The target is a probable zinc-binding domain-containing protein from Massilia, possibly one domain of a longer chain. Its binding site spanned a helical face of aromatic, aliphatic and basic side chains, along with the neighboring loops. The starting binder was a helical minibinder of 93 residues. All structures and effects described here came from prediction, and real binding may differ.

Target sequence: MLFSIGWSVNLTSLNNTIPDGRPSTVPADTGLWSAQSQNSVPCQFGWVTHYTDKEYVCRTCGAPCIFTAQDQKYTYEVKKAYIDQERKLCRPCWNQSNAIAEQIKPYVTRWAAEKNGLQNDIAFLAEWLELLTERERNLSGRFDIAQKNVLIKLIRKAGAR

Starting binder: SLTEEEIIALITLEVLIDQLLEKMDEEEDEEGSEEDIEELEKLFDRYLKIIEKMDEDEMNWVFKNFGVTKEDLENYFSREQLEAFIDNFFANQ

At the outset, the binder's second helix laid Phe44, Tyr47 and Leu48 against a patch that included the target's Trp111, Trp128, Phe143, Gln147 and Val150. Its first helix reached the target's Arg142 and Lys153, and its third met Tyr82 and Trp94. Each design was built on the best so far, the incumbent, and compared with it.

The first design, D57N+E58S+F66K, was predicted to be tolerated, with no real change. The binder's Asp57 had formed a salt bridge with the target's Lys79, which neutral asparagine only grazed, while positions 58 and 66 had little contact to lose. Although the pose shifted, that bridge appeared dispensable.

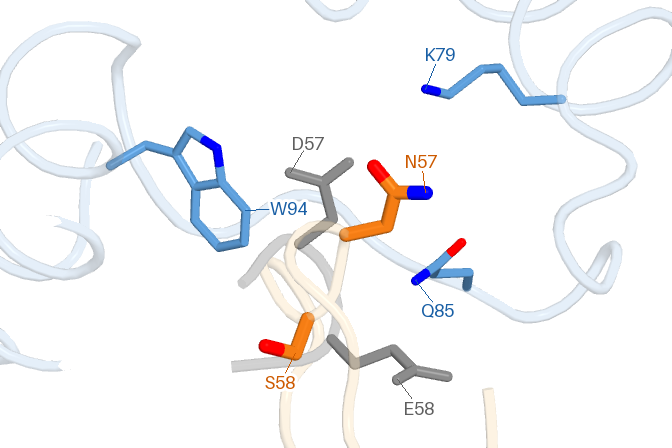
D57N+E58S is shown near the target's Lys79, Gln85 and Trp94, with old side chains in gray, new ones in orange and target residues in blue. Dashes in these pictures mark polar contacts in a single prediction; the text goes by what most predictions agree on, which may be fewer bonds.

I37S+F63Y+F66L was computed to be neutral. At binder position 37, serine traded packing against the target's Lys157 for a hydrogen bond to it, plausibly an even exchange. Tyrosine at 63 merely brushed the target's Arg142, as phenylalanine had, and leucine at 66 found no lasting partner.

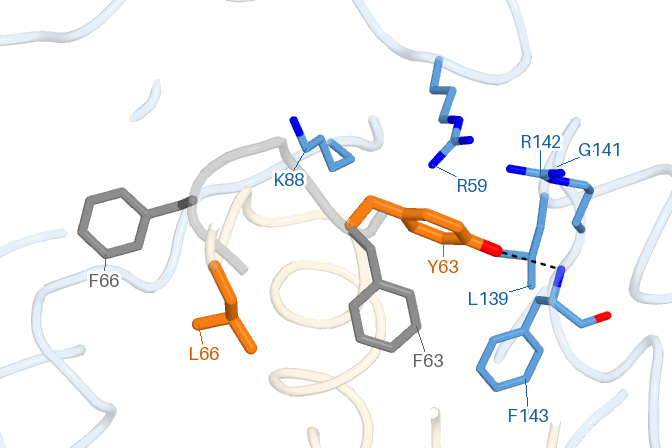
F63Y+F66L is shown with the target's Leu139, Arg142 and Phe143, the old binder superimposed on the new pose.

F44I+I51L+N60E was a far poorer predicted binder, and no reliable pose emerged. The binder's Phe44 had nestled among the target's Trp111, Trp128, Gln147, Val150 and Leu151, a pocket that a shorter, branched side chain might fill badly. The other replacements altered residues resting on the target's Phe143 and Trp94, however, so the blame could not be assigned.

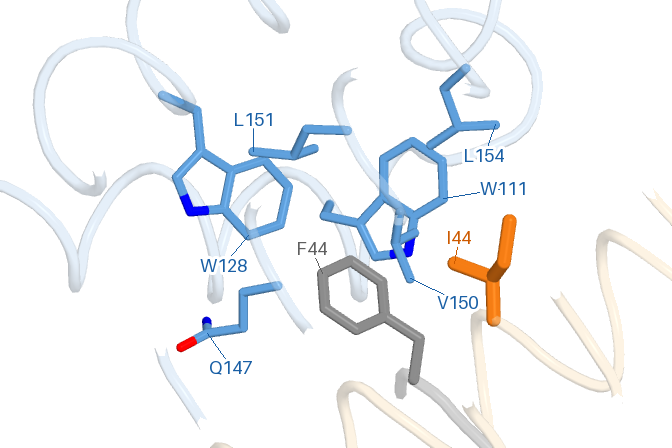
F44I is shown among the target's Trp111, Trp128, Gln147 and Val150.

T3I+I37Y+L48Y brought a large predicted loss and could not be placed with confidence. The binder's Leu48 had fitted against the target's Val108, Trp111, Trp128 and Gln147, where tyrosine may have been too bulky. A ring at binder position 37, beside the target's Lys157, could also have interfered; Thr3 had hardly been involved.

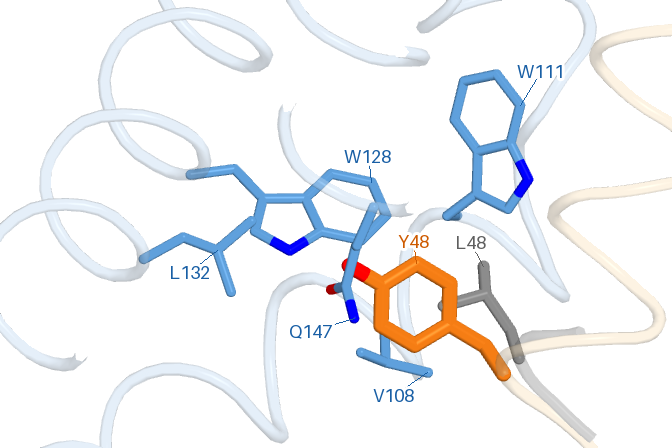
L48Y is superimposed on the earlier pose, beside the target's Val108, Trp111 and Trp128.

With D55Y+K64W+F66Q, predicted binding stayed about level. The binder's Asp55 had lacked a steady partner, whereas tyrosine packed against the target's Ala101, Lys105 and Arg135 and hydrogen-bonded to Asp144. Positions 64 and 66 stayed clear of the target. Packing lost elsewhere may have offset the new contacts.

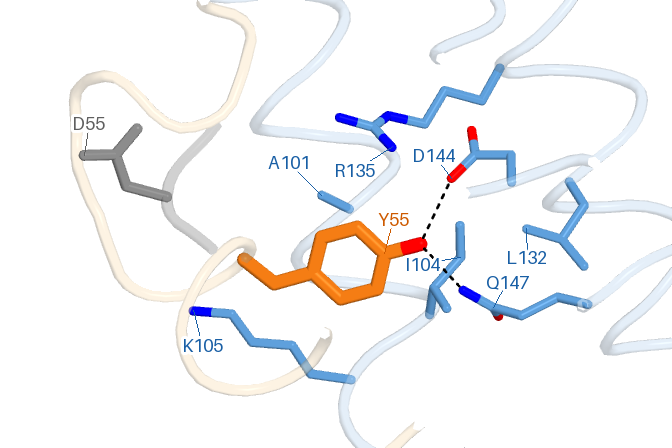
D55Y is shown with the target's Ala101, Lys105, Arg135 and Asp144, the old binder overlaid on the new pose.

E41W+Y47R+N60D was predicted to be severely damaging, leaving no credible pose. The binder's Tyr47 had lain on the target's Phe143, Ala146 and Gln147, and flexible, charged arginine was probably a poor substitute for its ring. The design also put a bulky indole at 41 and a charge at 60, which had touched the target's Trp94.

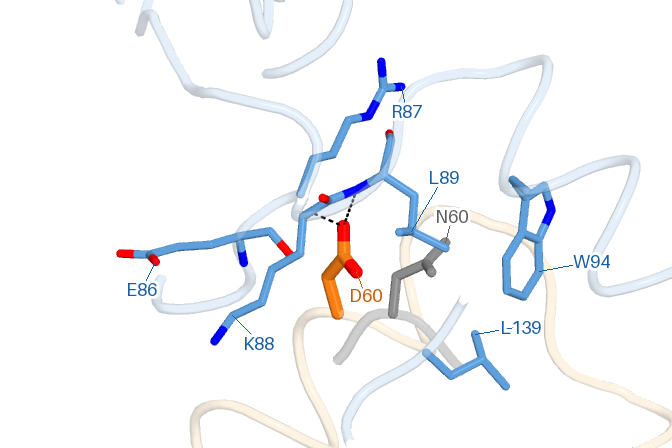
N60D is shown near the target's Lys88, Trp94 and Leu139.

Y47F+F63E+K64E was a better predicted binder and became the incumbent. The binder's Phe47 kept the ring packing while giving up tyrosine's hydrogen bond to the backbone of the target's Phe143. Glu63 packed on the target's Gly141 and hydrogen-bonded to the backbone of Arg142, a residue phenylalanine had only skimmed. Glu64 formed salt bridges with the target's Arg59 and Lys88, where lysine had made no steady contact. Acids seemed to suit these basic loops, though no replacement was tested alone.

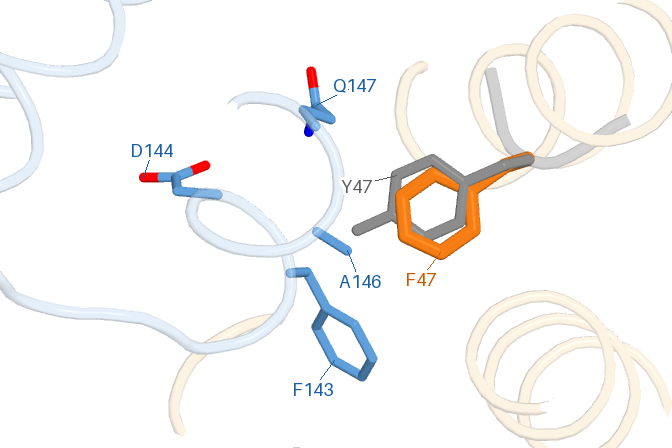
Y47F is shown against the target's Phe143, Ala146 and Gln147.

I11A+L40F+D57N was computed to be unfavorable. The binder's Leu40 had packed on the target's Val150 and Lys153; phenylalanine kept Val150 but met Trp111 and Leu154 instead of Lys153. The binder's Glu30 and Glu31 also lost their hold on that target helix, perhaps displaced by the extra bulk. Position 11 remained marginal, and Asn57 kept a backbone hydrogen bond to the target's Gln85 while losing the packing there.

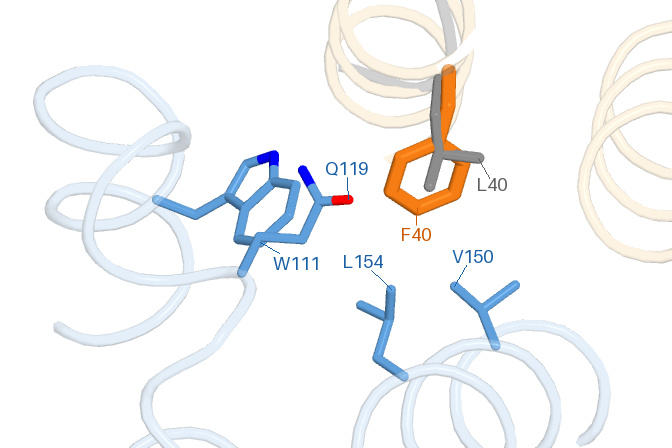
L40F is shown with the target's Trp111, Val150 and Leu154, the old binder laid over the new pose.

E14S+F44Y+F66M was predicted to diminish binding. Serine at binder position 14 gave up glutamate's salt bridge to the target's Arg142. Tyr44 gained a hydrogen bond to the target's Gln147 but no longer packed on Trp111 or Leu151, suggesting that a hydroxyl fitted this pocket imperfectly. Either change could have mattered, whereas Met66 made no steady contact.

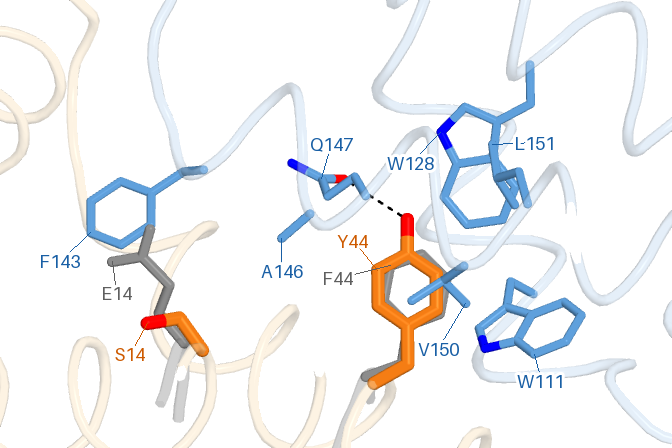
F44Y+E14S is shown with the target's Trp111, Trp128, Phe143 and Gln147.

G32E+E41I+F47H made no appreciable predicted difference. The binder's Glu32 exchanged glycine's backbone hydrogen bond to the target's Lys157 for a salt bridge with Lys153. Ile41 stayed on the target's Trp111, swapping Lys115 for Gln119 and Leu154. His47 still packed on the target's Phe143 and added a hydrogen bond to Gln147, so a polar ring could apparently serve there.

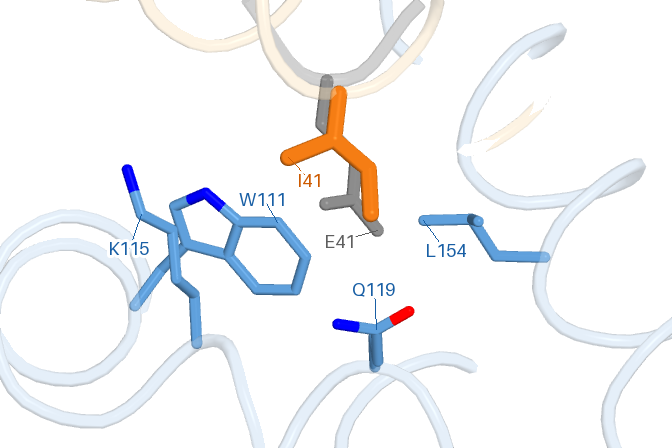
E41I is shown beside the target's Trp111, Lys115, Gln119 and Leu154.

For I11Q+M24D+E56S, the predicted loss was large and the pose uncertain. The binder's Met24 had packed on the target's Lys153, and short aspartate would offer little nonpolar surface in its place. Glu56 had hydrogen-bonded to the target's Ser97 and touched Leu139, while Ile11 lay at the fringe. Without a dependable pose, the cause remained open.

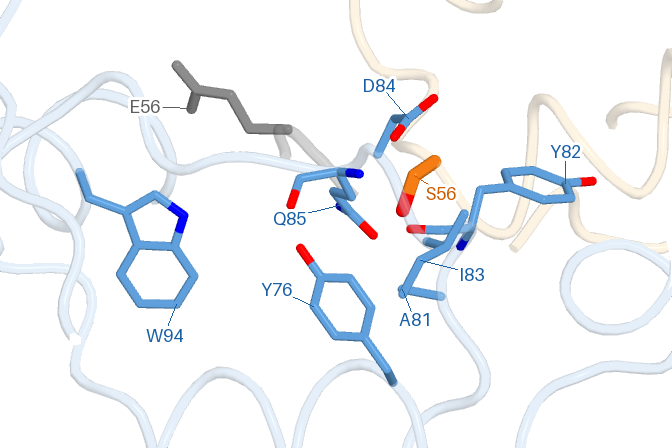
E56S is overlaid on the earlier pose, near the target's Tyr82, Gln85 and Trp94.

L2F+E14K+E63L was computed to be strongly unfavorable. Lysine at binder position 14 kept contact with the target's Phe143 but lost the salt bridge to Arg142, which it would tend to repel. Leu63 also packed on Phe143, yet its side chain could not hydrogen-bond to the Arg142 backbone. Phe2 had no steady partner. Removing both acids beside the same arginine was the likeliest explanation.

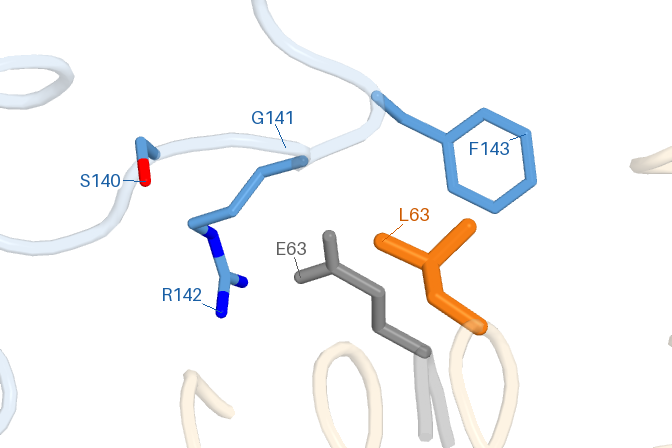
E63L is shown beside the target's Gly141, Arg142 and Phe143.

E30L+E34R+F47V was predicted to diminish binding sharply and gave no trustworthy pose. The binder's Glu34 had paired with the target's Lys157 and Arg161, so arginine would turn attraction into repulsion. Valine removed the ring at 47, and the replacement at 30 may have disturbed a backbone hydrogen bond to the target's Lys153.

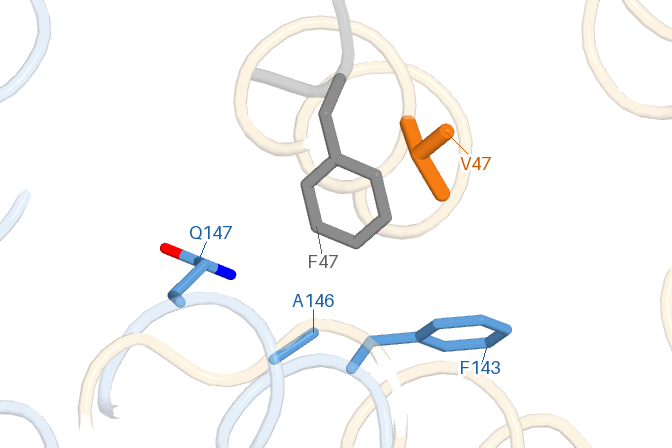
F47V is superimposed on the earlier pose, with the target's Phe143, Ala146 and Gln147.

L2I+E4D+D55N was predicted to be tolerated, without a gain. The binder's positions 2 and 4 had little or no contact in the incumbent and none that lasted afterward. Asn55 lost aspartate's salt bridge to the target's Lys79, again suggesting that pairing with this lysine was optional.

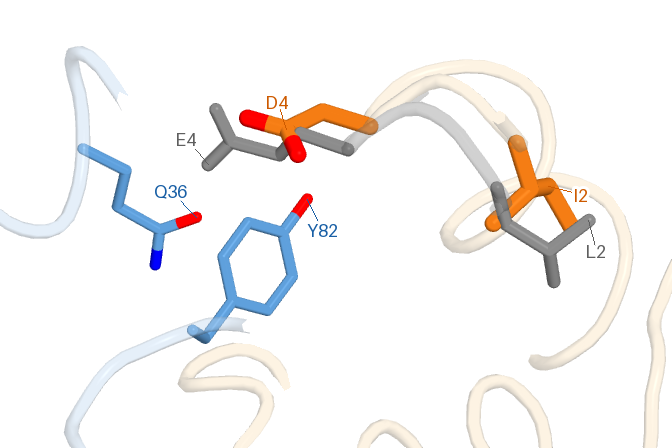
L2I+E4D is shown near the target's Gln36 and Tyr82.

E4N+M24K+L40M was a much poorer predicted binder, with no convincing placement. The binder's Met24 and Leu40 had both packed on the target's Lys153. Lysine at 24 would bring a like charge to it, and methionine at 40 might have fitted less snugly. Glu4 had no steady contact to lose.

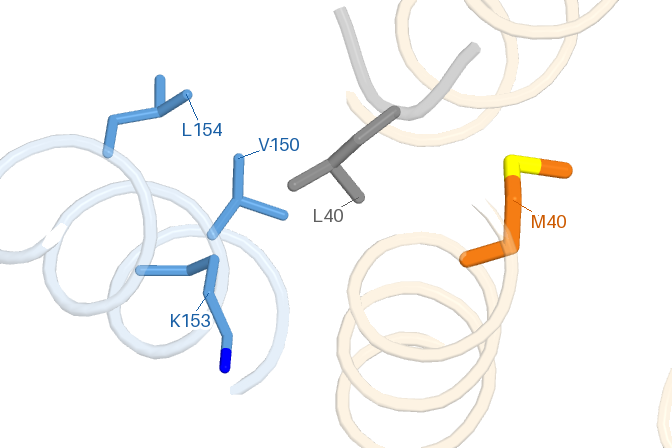
L40M is laid onto the earlier pose, beside the target's Val150, Lys153 and Leu154.

I7N+F44G+V62P was predicted to be highly damaging, and the pose moved. Glycine at binder position 44 vacated the pocket and only grazed the target's Ala146. Pro62 lost valine's packing on the target's Phe143, and Asn7 lost a faint contact with Tyr82. Glycine and proline may also have weakened their helices.

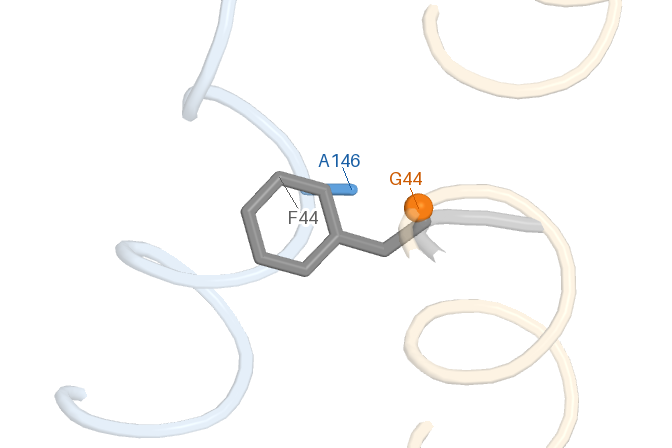
F44G is shown near the target's Ala146, the old binder superimposed on the new pose.

A large predicted loss followed L21D+F44E+F66L, whose binding mode was unresolved. Glutamate at binder position 44 would bury a charge in a mostly nonpolar pocket, and aspartate at 21 would forfeit leucine's packing on the target's Asn149 and Lys153. F66L had been tolerated earlier, making it the least likely cause.

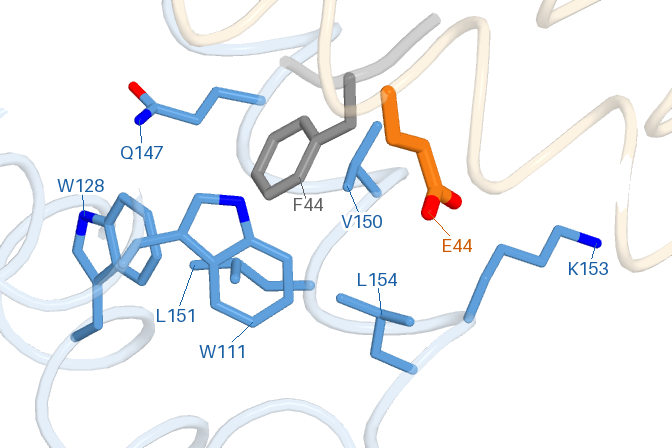
F44E is shown among the target's Trp111, Trp128, Val150 and Leu151.

E56P+N60I+K70P was predicted to boost binding and replaced the incumbent. The binder's Pro56 packed on the target's Trp94, in place of glutamate's contacts with Ser97 and Leu139. Ile60 kept asparagine's contact with the target's Leu139 and added Lys88, although the binder's Glu64 lost its bridge to that lysine. Pro70 packed on the target's Arg142, where lysine had no steady contact in the incumbent. Added nonpolar packing plausibly explained the gain, but the individual shares were unknown.

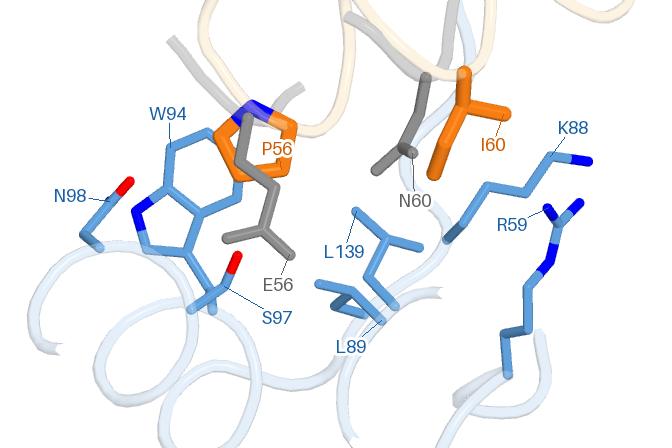
E56P+N60I is shown with the target's Lys88, Trp94 and Leu139.

That design was the best overall. It carried Y47F+F63E+K64E and E56P+N60I+K70P, had a confidently modelled interface, and was a far better predicted binder than the start.

Final binder: SLTEEEIIALITLEVLIDQLLEKMDEEEDEEGSEEDIEELEKLFDRFLKIIEKMDPDEMIWVEENFGVTPEDLENYFSREQLEAFIDNFFANQ

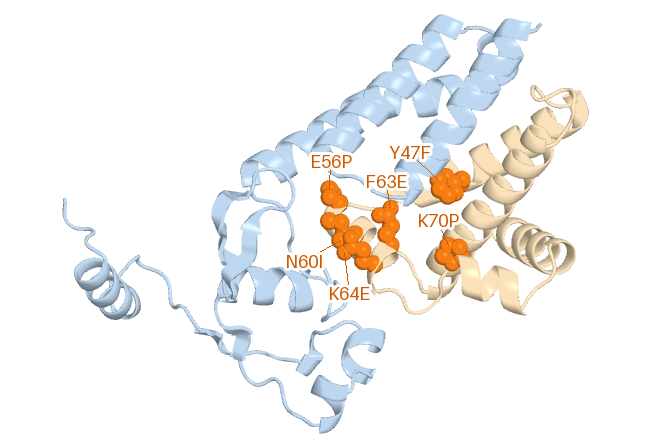
The final complex is shown with the target in pale blue, the binder in pale orange and side chains that differ from the start as orange spheres.

Since replacements always came in groups, the preferences at single positions were inferences. The predictions favored a nonpolar core on the binder's second helix: phenylalanine at 44 in the pocket by the target's Trp128 and Val150, leucines at 40 and 48, and a ring at 47 against the target's Phe143. They also favored nonpolar binder residues at 21 and 24 along the target's Lys153, and compact ones at 56, 60 and 70 against its Trp94, Leu139 and Arg142.

Around that core, the predictions favored acids at binder positions 14 and 63 near the target's Arg142, at 34 near its Lys157 and Arg161, and at 64 near its Arg59. Binder position 66 was permissive, as was the loss of pairing with the target's Lys79. The changes to avoid, by these predictions, were shrinking, enlarging or charging the core residues, and placing positive charges opposite the target's lysines and arginines.